Biochemist: The target is a WXG100 family type VII secretion target from Dermabacter.

Target sequence: MMKGMDPGSVETMAGELESLAVSLRDTGSNAVNMVQSLEWAGEDRENFLAQLGTLAHAGDDNAARLGLLAENARGQVAEQRAASSAG

Starting nanobody: EVQLVESGGGLVQAGGSLRLSCAASGRTDSIYAVGWFRQAPGKERTFVARIRWSDGSTYYADSVKGRFTISRDNAKNTVYLQMNSLKPEDTAIYYCAAGQLISGLLLYAYWGQGTQVTVSS

In silico complex, binder last:
Amino acid sequence: MMKGMDPGSVETMAGELESLAVSLRDTGSNAVNMVQSLEWAGEDRENFLAQLGTLAHAGDDNAARLGLLAENARGQVAEQRAASSAG
Amino acid sequence: EVQLVESGGGLVQAGGSLRLSCAASGRTDSIYAVGWFRQAPGKERTFVARIRWSDGSTYYADSVKGRFTISRDNAKNTVYLQMNSLKPEDTAIYYCAAGQLISGLLLYAYWGQGTQVTVSS
Repeated sequence: MMKGMDPGSVETMAGELESLAVSLRDTGSNAVNMVQSLEWAGEDRENFLAQLGTLAHAGDDNAARLGLLAENARGQVAEQRAASSAG
Repeated sequence: EVQLVESGGGLVQAGGSLRLSCAASGRTDSIYAVGWFRQAPGKERTFVARIRWSDGSTYYADSVKGRFTISRDNAKNTVYLQMNSLKPEDTAIYYCAAGQLISGLLLYAYWGQGTQVTVSS
């Protein structure tokens, strides 16, 4: 239970977390598209792709974690609503 | 996800040879290329060689061209780096990385833990 917050505020927060997750993935996709449009070859390109790959992977992991936080928050609200209704 | 495990590192005298292995497991059907990178103490990790999965084409850093050979064994999902004529400057931790196509761009998203290569003079 998220104490000190009303259920509506928790739902708004969960929505914002999901929106942030989408934005992280969109930003990663935009960066990839920009690099793909460059005329670039050589060892420096391979080094950049290594660094970008690590960052893109971390970004996807963080987006997934934000989604899980949103889901957990919503689950706690649903539990609170069910408990209040049973009473 | 792809798991990568490097092996074959060690201590060798200058002029000697080592063969590194990179065993891939997991979603290996998603691999577009495998590359080797290396990181010397206090330096950035830098490109060494890569091999493309579809056609076996290779690309090498200038510093290793003619001395190192990258190859793969499709039956074992394993990529090798044969390192000949080793120099003290080749001393580094060697990492293999699996590249996937993301929106048509090769990105090295999955990495092994690294294997130490030390070349003594």

Structural biologist: Every structure and binding outcome here is a prediction, with no measurement behind it.

Biochemist: Numbering sequentially along each chain, the first substitution is A109Y in the binder's CDR3, where alanine only grazes target G53 and H57. Does it mature affinity?

Structural biologist: Yes, predicted affinity improves. Tyrosine lies against target A56 and H57 and hydrogen-bonds to D60, probably reaching helix surface that alanine is too short to cover. This mutant becomes the parent.

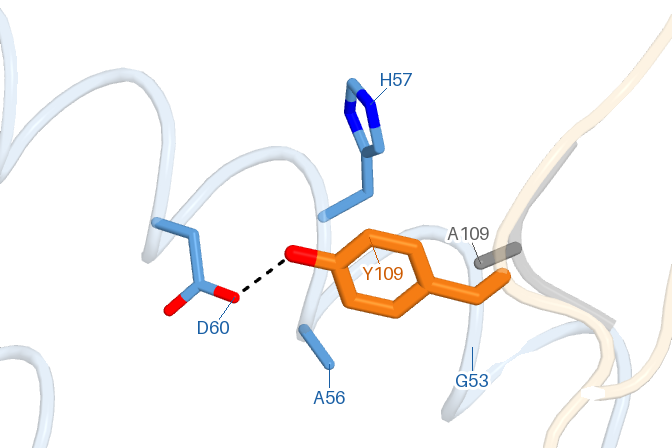
A109Y beside target G53, A56, H57 and D60, with the old side chain gray, the new one orange and target residues blue. Dashes in these pictures mark polar contacts in a single prediction; only those that persist from model to model count as bonds in the text.

Biochemist: CDR3's S103 brushes target V32, N33 and Q36. Does S103T disrupt association?

Structural biologist: No, modelled association is essentially unaffected. Threonine hydrogen-bonds to target N33, perhaps merely replacing a bond to water. The parent keeps serine.

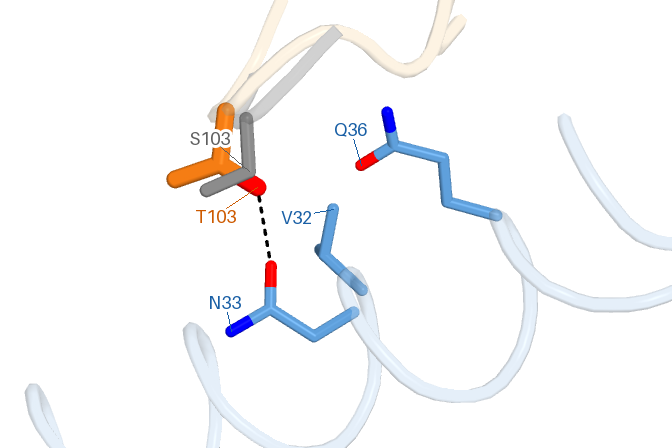
S103T with target V32, N33 and Q36.

Biochemist: CDR3's Y108 hydrogen-bonds to target E46 and rests on L49 and A50. Is Y108K a better binder than the parent?

Structural biologist: No, it is predicted to be far poorer and is dropped. No reliable binding arrangement emerges. Lysine could complement the acidic target E46, but presumably cannot replace the ring's packing.

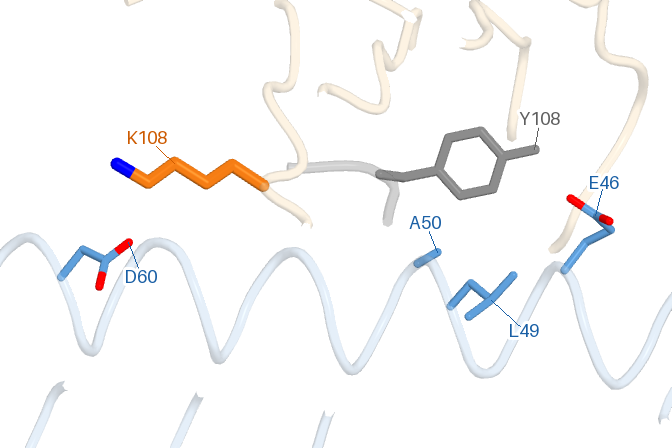
Y108K overlaid on the parent's pose, with target E46, L49, A50 and D60.

Biochemist: In CDR2, R50 forms a salt bridge with target E46. Would you expect R50G to loosen the binder's hold?

Structural biologist: Yes, the computed hold loosens, so arginine stays. Glycine makes no lasting contact, although the backbone of binder G104 gains a hydrogen bond to target Q36. The lost charge pair or a more flexible backbone could be responsible.

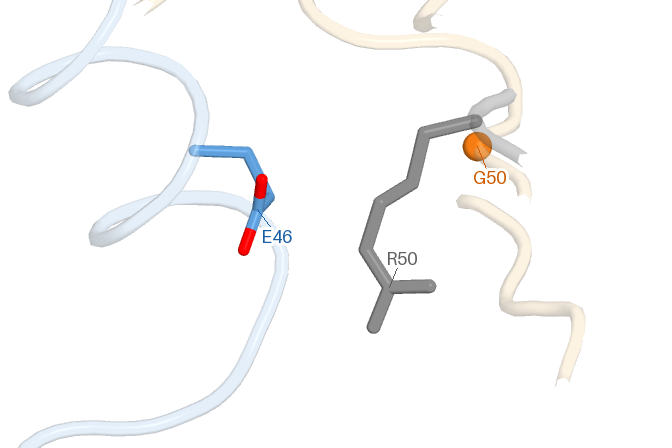
R50G with target E46.

Biochemist: In CDR3, I102 skims target V32, and binder L106 skims target L49. Do I102Y and L106Y together strengthen binding?

Structural biologist: Yes, predicted binding strengthens, and both enter the parent. Binder Y102 settles against target G28 and V32, while binder Y106 covers target L49 and hydrogen-bonds to E46. Nearby, binder L107 gains target V32, though binder Y110 loses target H57. The larger rings seem to fill loosely occupied space, but their contributions cannot be separated here.

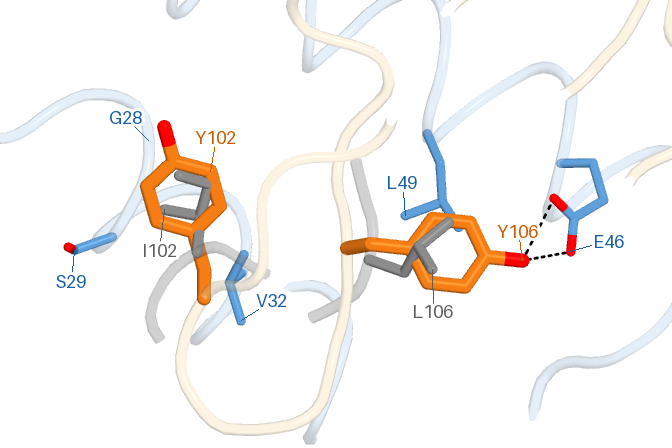
I102Y and L106Y with target G28, S29, V32, E46 and L49.

Biochemist: Binder Y108 engages target E46, L49 and A50, and binder Y109 engages target A56, H57 and D60. Would Y108Q with Y109D count as affinity maturation?

Structural biologist: No, predicted affinity erodes sharply, and both tyrosines stay. The mutant cannot be placed on the target with confidence. Removing adjacent rings probably strips away central packing, and aspartate may also repel target D60.

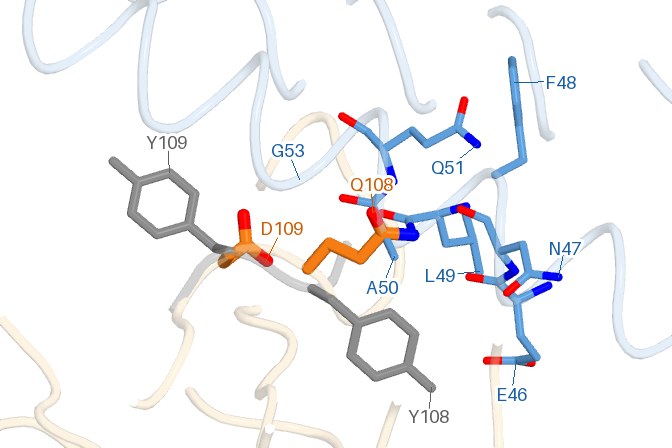
Y108Q and Y109D overlaid on the parent's pose, with target E46, L49, A50 and G53.

Biochemist: CDR3's L105 sits against target V32, V35 and Q36. Does L105Q interfere with association?

Structural biologist: No, computed association hardly changes. Glutamine still meets target V32 and Q36, which suggests that this spot tolerates a polar side chain. The parent retains leucine.

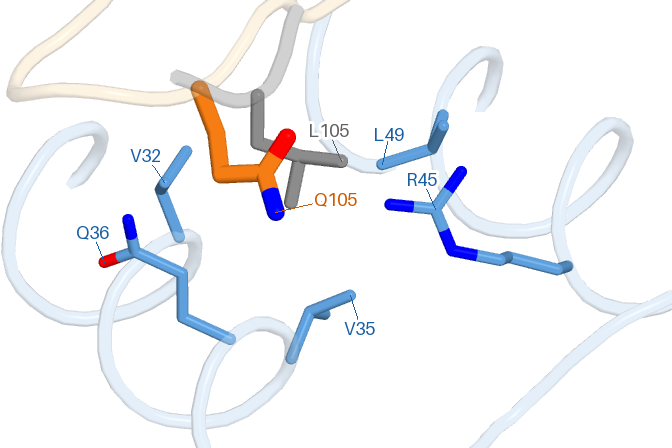
L105Q with target V32, V35, Q36, R45 and L49.

Biochemist: Binder Y106 contacts target E46 and L49, while binder Y109 spans target A56, H57 and D60. Does a mutant with Y106L and Y109R bind better than the parent?

Structural biologist: No, it is a much poorer binder in the predictions, and neither substitution is kept. Arginine touches target G53 and forms a salt bridge with D60, but leaves A56 and H57. Leucine scarcely reaches target L49. The new charge pair apparently cannot make up for losing both rings.

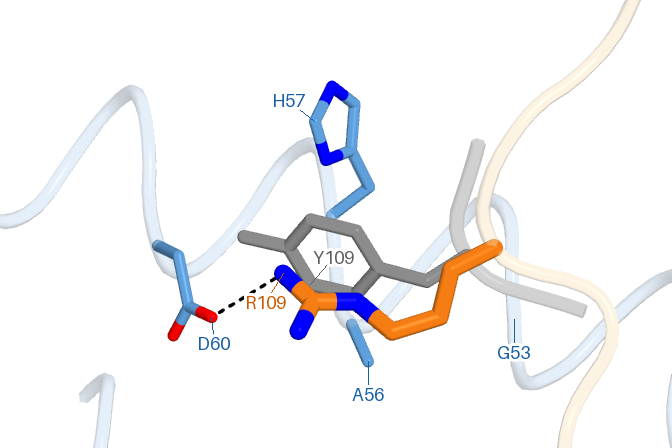
Y109R with target G53, A56, H57 and D60.

Biochemist: Would Y109V alone, replacing that ring on target A56, H57 and D60, loosen the hold?

Structural biologist: Yes, the modelled hold is looser, so tyrosine remains. Valine keeps only target H57 and is probably too short to span this patch. It also lacks a hydroxyl for target D60.

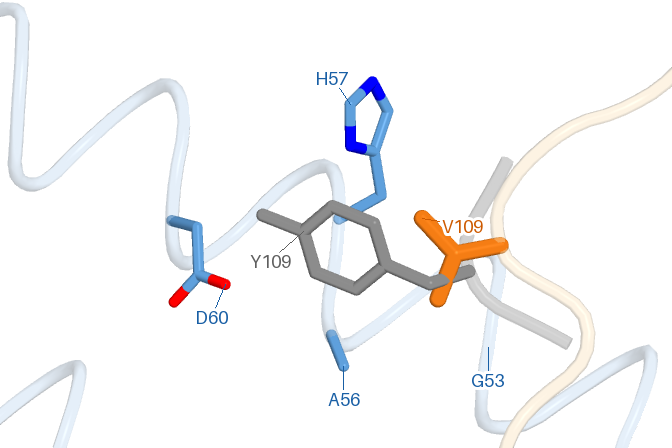
Y109V with target G53, A56, H57 and D60.

Biochemist: Binder L105 touches target V32, V35 and Q36, and binder Y106 meets target E46 and L49. Does combining L105W with Y106N strengthen binding?

Structural biologist: No, predicted binding weakens, and the parent stands. Tryptophan adds target R45 and L49 to leucine's contacts, whereas asparagine loses the bond to E46 and only brushes L49. The losses may outweigh the added surface, but this pair cannot assign blame.

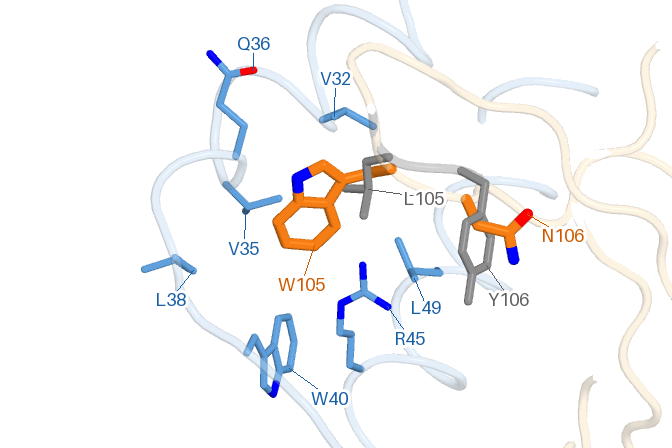
L105W and Y106N with target V32, V35, Q36, R45 and L49.

Biochemist: CDR3's Q100 has no consistent contact with the target. Is Q100R an affinity-maturing substitution?

Structural biologist: Yes, computed affinity rises, and this mutant becomes the parent. Arginine forms a salt bridge with target D60, and binder Y59 picks up packing against target E43. The likely benefit is a charge pair added while binder Y109 keeps its own contacts.

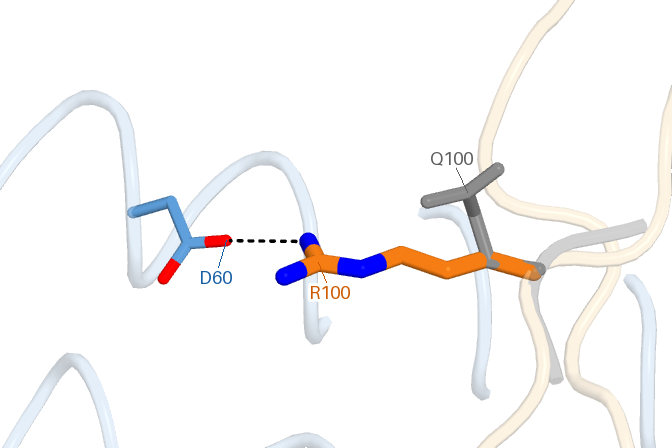
Q100R with target D60.

Biochemist: Binder Y106 still hydrogen-bonds to target E46 and covers L49. Does Y106N by itself disrupt association?

Structural biologist: Yes, predicted association suffers, so tyrosine is retained. Asparagine makes only glancing contact with target L49 and no bond to E46, and binder Y102 and L107 both slip off target G28. This isolates a contribution from the tyrosine, plausibly through its reach and broad ring.

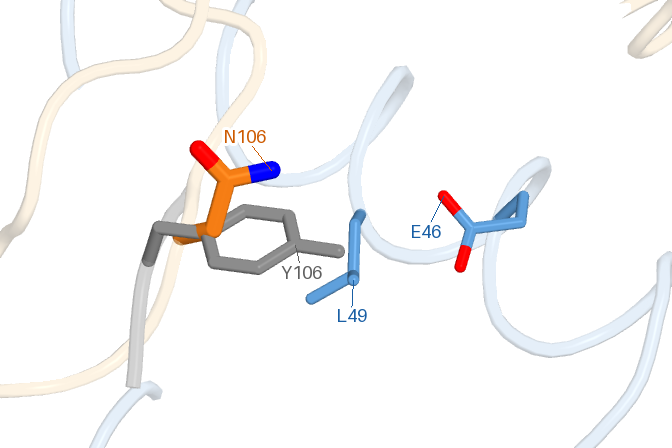
Y106N with target E46 and L49.

Biochemist: CDR2's Y59 lies against target G42, E43 and E46 and hydrogen-bonds to the E43 backbone, while binder Y106 engages target E46 and L49. Does Y59D with Y106F make a better binder?

Structural biologist: No, it is expected to bind more poorly and is set aside. Aspartate has no stable contact, and phenylalanine only skims target E46 and L49. An acid probably suits this glutamate-bearing patch badly, and phenylalanine lacks the bonding hydroxyl. Either or both could matter.

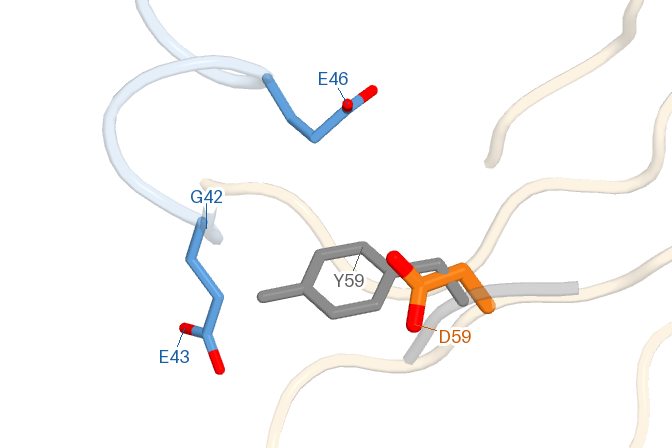
Y59D with target G42, E43 and E46.

Biochemist: CDR3's L107 nestles among target G28, V32, L49, L52 and G53, and binder Y59 covers target G42, E43 and E46. Would Y59Q with L107S loosen the hold?

Structural biologist: Yes, the predicted hold slackens, and neither is adopted. Glutamine retains only target G42 and serine only V32, while binder L105 loses target V35 and L49. Reduced nonpolar packing is a likely cause, though each substitution's share is unknown.

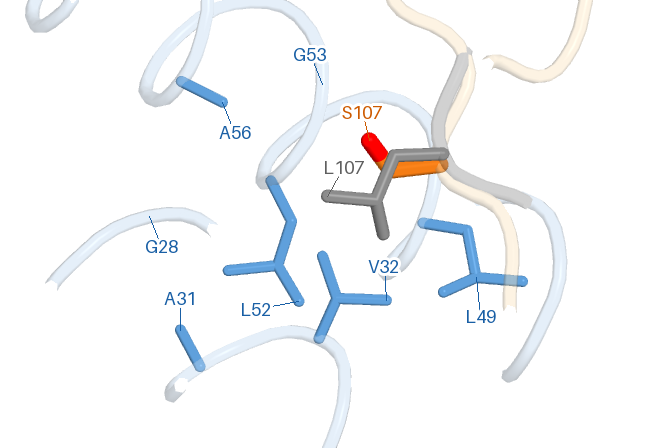
L107S with target G28, A31, V32, L49, L52, G53 and A56.

Biochemist: In the parent, L105 now contacts target V32, V35, Q36 and L49. Does L105T strengthen binding?

Structural biologist: No, modelled binding stays about the same, and leucine remains. Threonine keeps target V32 and hydrogen-bonds to R45, possibly offsetting the packing it gives up.

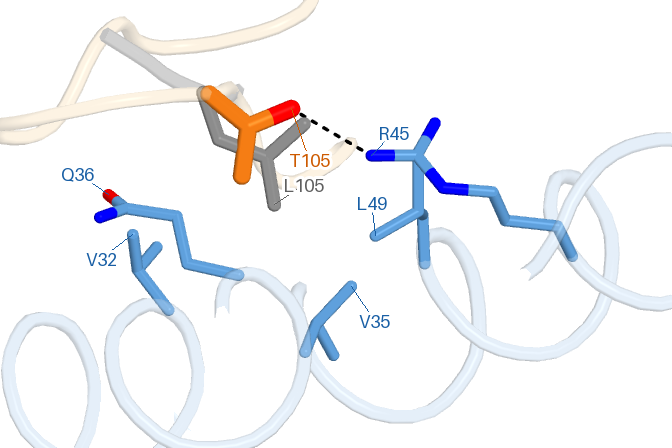
L105T with target V32, V35, Q36, R45 and L49.

Biochemist: Binder S103 has a backbone hydrogen bond with target Q36. Binder Y108 bonds to target E46, rests on L49 and A50, and pairs backbone to backbone with L49. Do S103D and Y108F together mature affinity?

Structural biologist: No, predicted affinity stays flat, leaving the parent unchanged. The backbone bonds and ring packing survive, while the hydroxyl's bond to target E46 goes. That hydroxyl looks dispensable, unless the aspartate masks its loss.

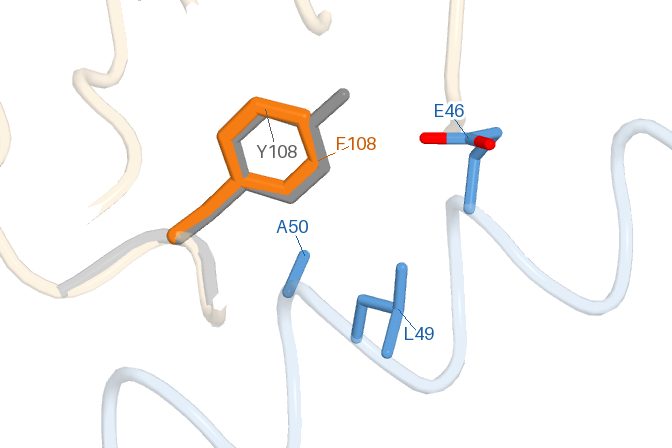
Y108F with target E46, L49 and A50.

Biochemist: Binder Y109 covers target A56, H57 and D60 and hydrogen-bonds to D60. Does Y109L disrupt association?

Structural biologist: Yes, computed association is severely disrupted, so tyrosine stays. Leucine merely grazes target G53, A56, H57 and D60, and framework W111 loses target T54. Hydrophobicity alone seems insufficient, though the contacts do not clearly explain why the drop is steeper than with valine.

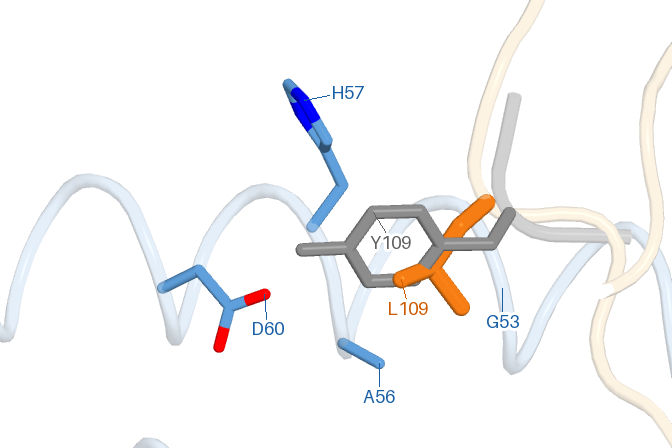
Y109L with target G53, A56, H57 and D60.

Biochemist: With Y109D alone replacing that same ring on target A56, H57 and D60, is the mutant a better binder?

Structural biologist: No, it is predicted to be far poorer and is discarded. Aspartate rests only on target G53. Repulsion from target D60 may contribute, but uncharged replacements also fare badly, so losing tyrosine's fit is the likelier common cause.

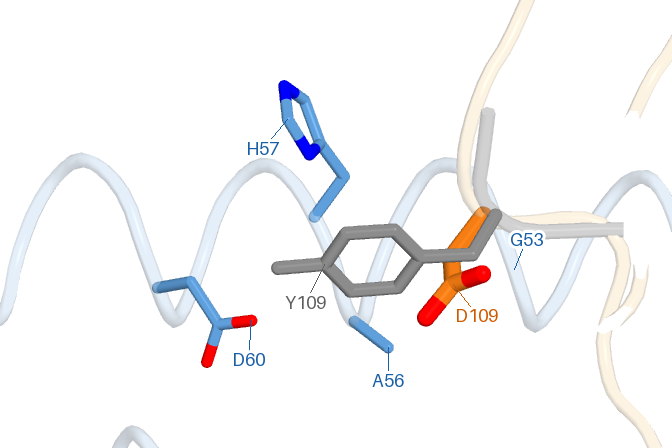
Y109D with target G53, A56, H57 and D60.

Biochemist: Binder L107 contacts target G28, V32, L49, L52 and G53, and binder Y108 contacts target E46, L49 and A50. Do L107F and Y108F together strengthen binding?

Structural biologist: No, modelled binding gets weaker, and neither is kept. Binder F107 gains target A56 but loses G28 and L52, and binder F108 loses the bond to target E46. Since Y108F is tolerated alongside S103D, suspicion falls on the bulkier F107, although it is not isolated.

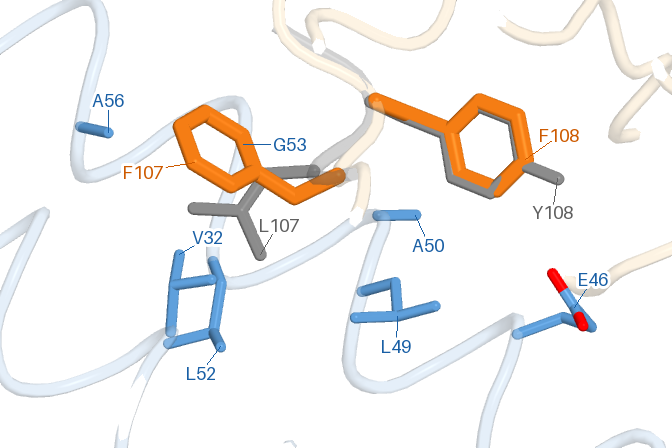
L107F and Y108F with target V32, E46, L49, A50, L52, G53 and A56.

Biochemist: Which design comes out best overall?

Structural biologist: The parent carrying Q100R, I102Y, L106Y and A109Y. It is predicted to bind far better than the starting nanobody, with moderate confidence in its interface.

Final sequence: EVQLVESGGGLVQAGGSLRLSCAASGRTDSIYAVGWFRQAPGKERTFVARIRWSDGSTYYADSVKGRFTISRDNAKNTVYLQMNSLKPEDTAIYYCAAGRLYSGLYLYYYWGQGTQVTVSS

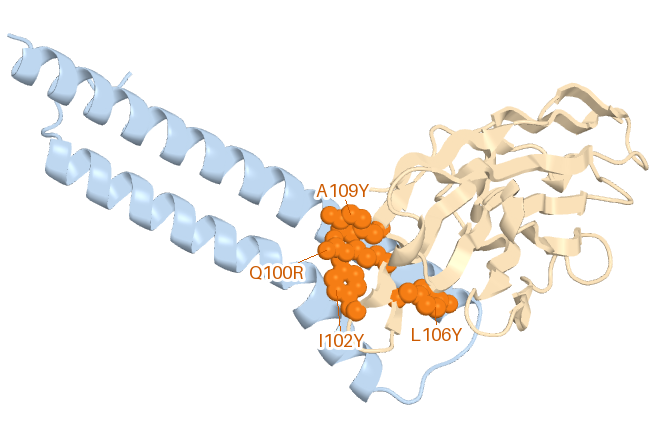
The final complex, with the target pale blue, the binder pale orange and side chains that differ from the start as orange spheres.

Biochemist: What does this target want from a binder?

Structural biologist: The predictions favor an aromatic-rich CDR3 spread across the target's helices. They prefer tyrosine at binder 109 for target A56, H57 and D60, tyrosine at binder 106 for target E46 and L49, and a ring at binder 108 for target L49 and A50. Arginine is favored at binder 100, pairing with target D60, and over glycine at binder 50, although that salt bridge is absent from the final model.

With evidence only from paired substitutions, they also lean toward tyrosines at binder 59 and 102 and leucine at 107. Framework F37, F47 and W111 supply further, untested packing, while binder 103 and 105 accept polar substitutions without gain. The predictions argue against replacing the central rings with small, aliphatic or charged side chains, even for a salt bridge, and probably against putting acids near target E43, E46 or D60.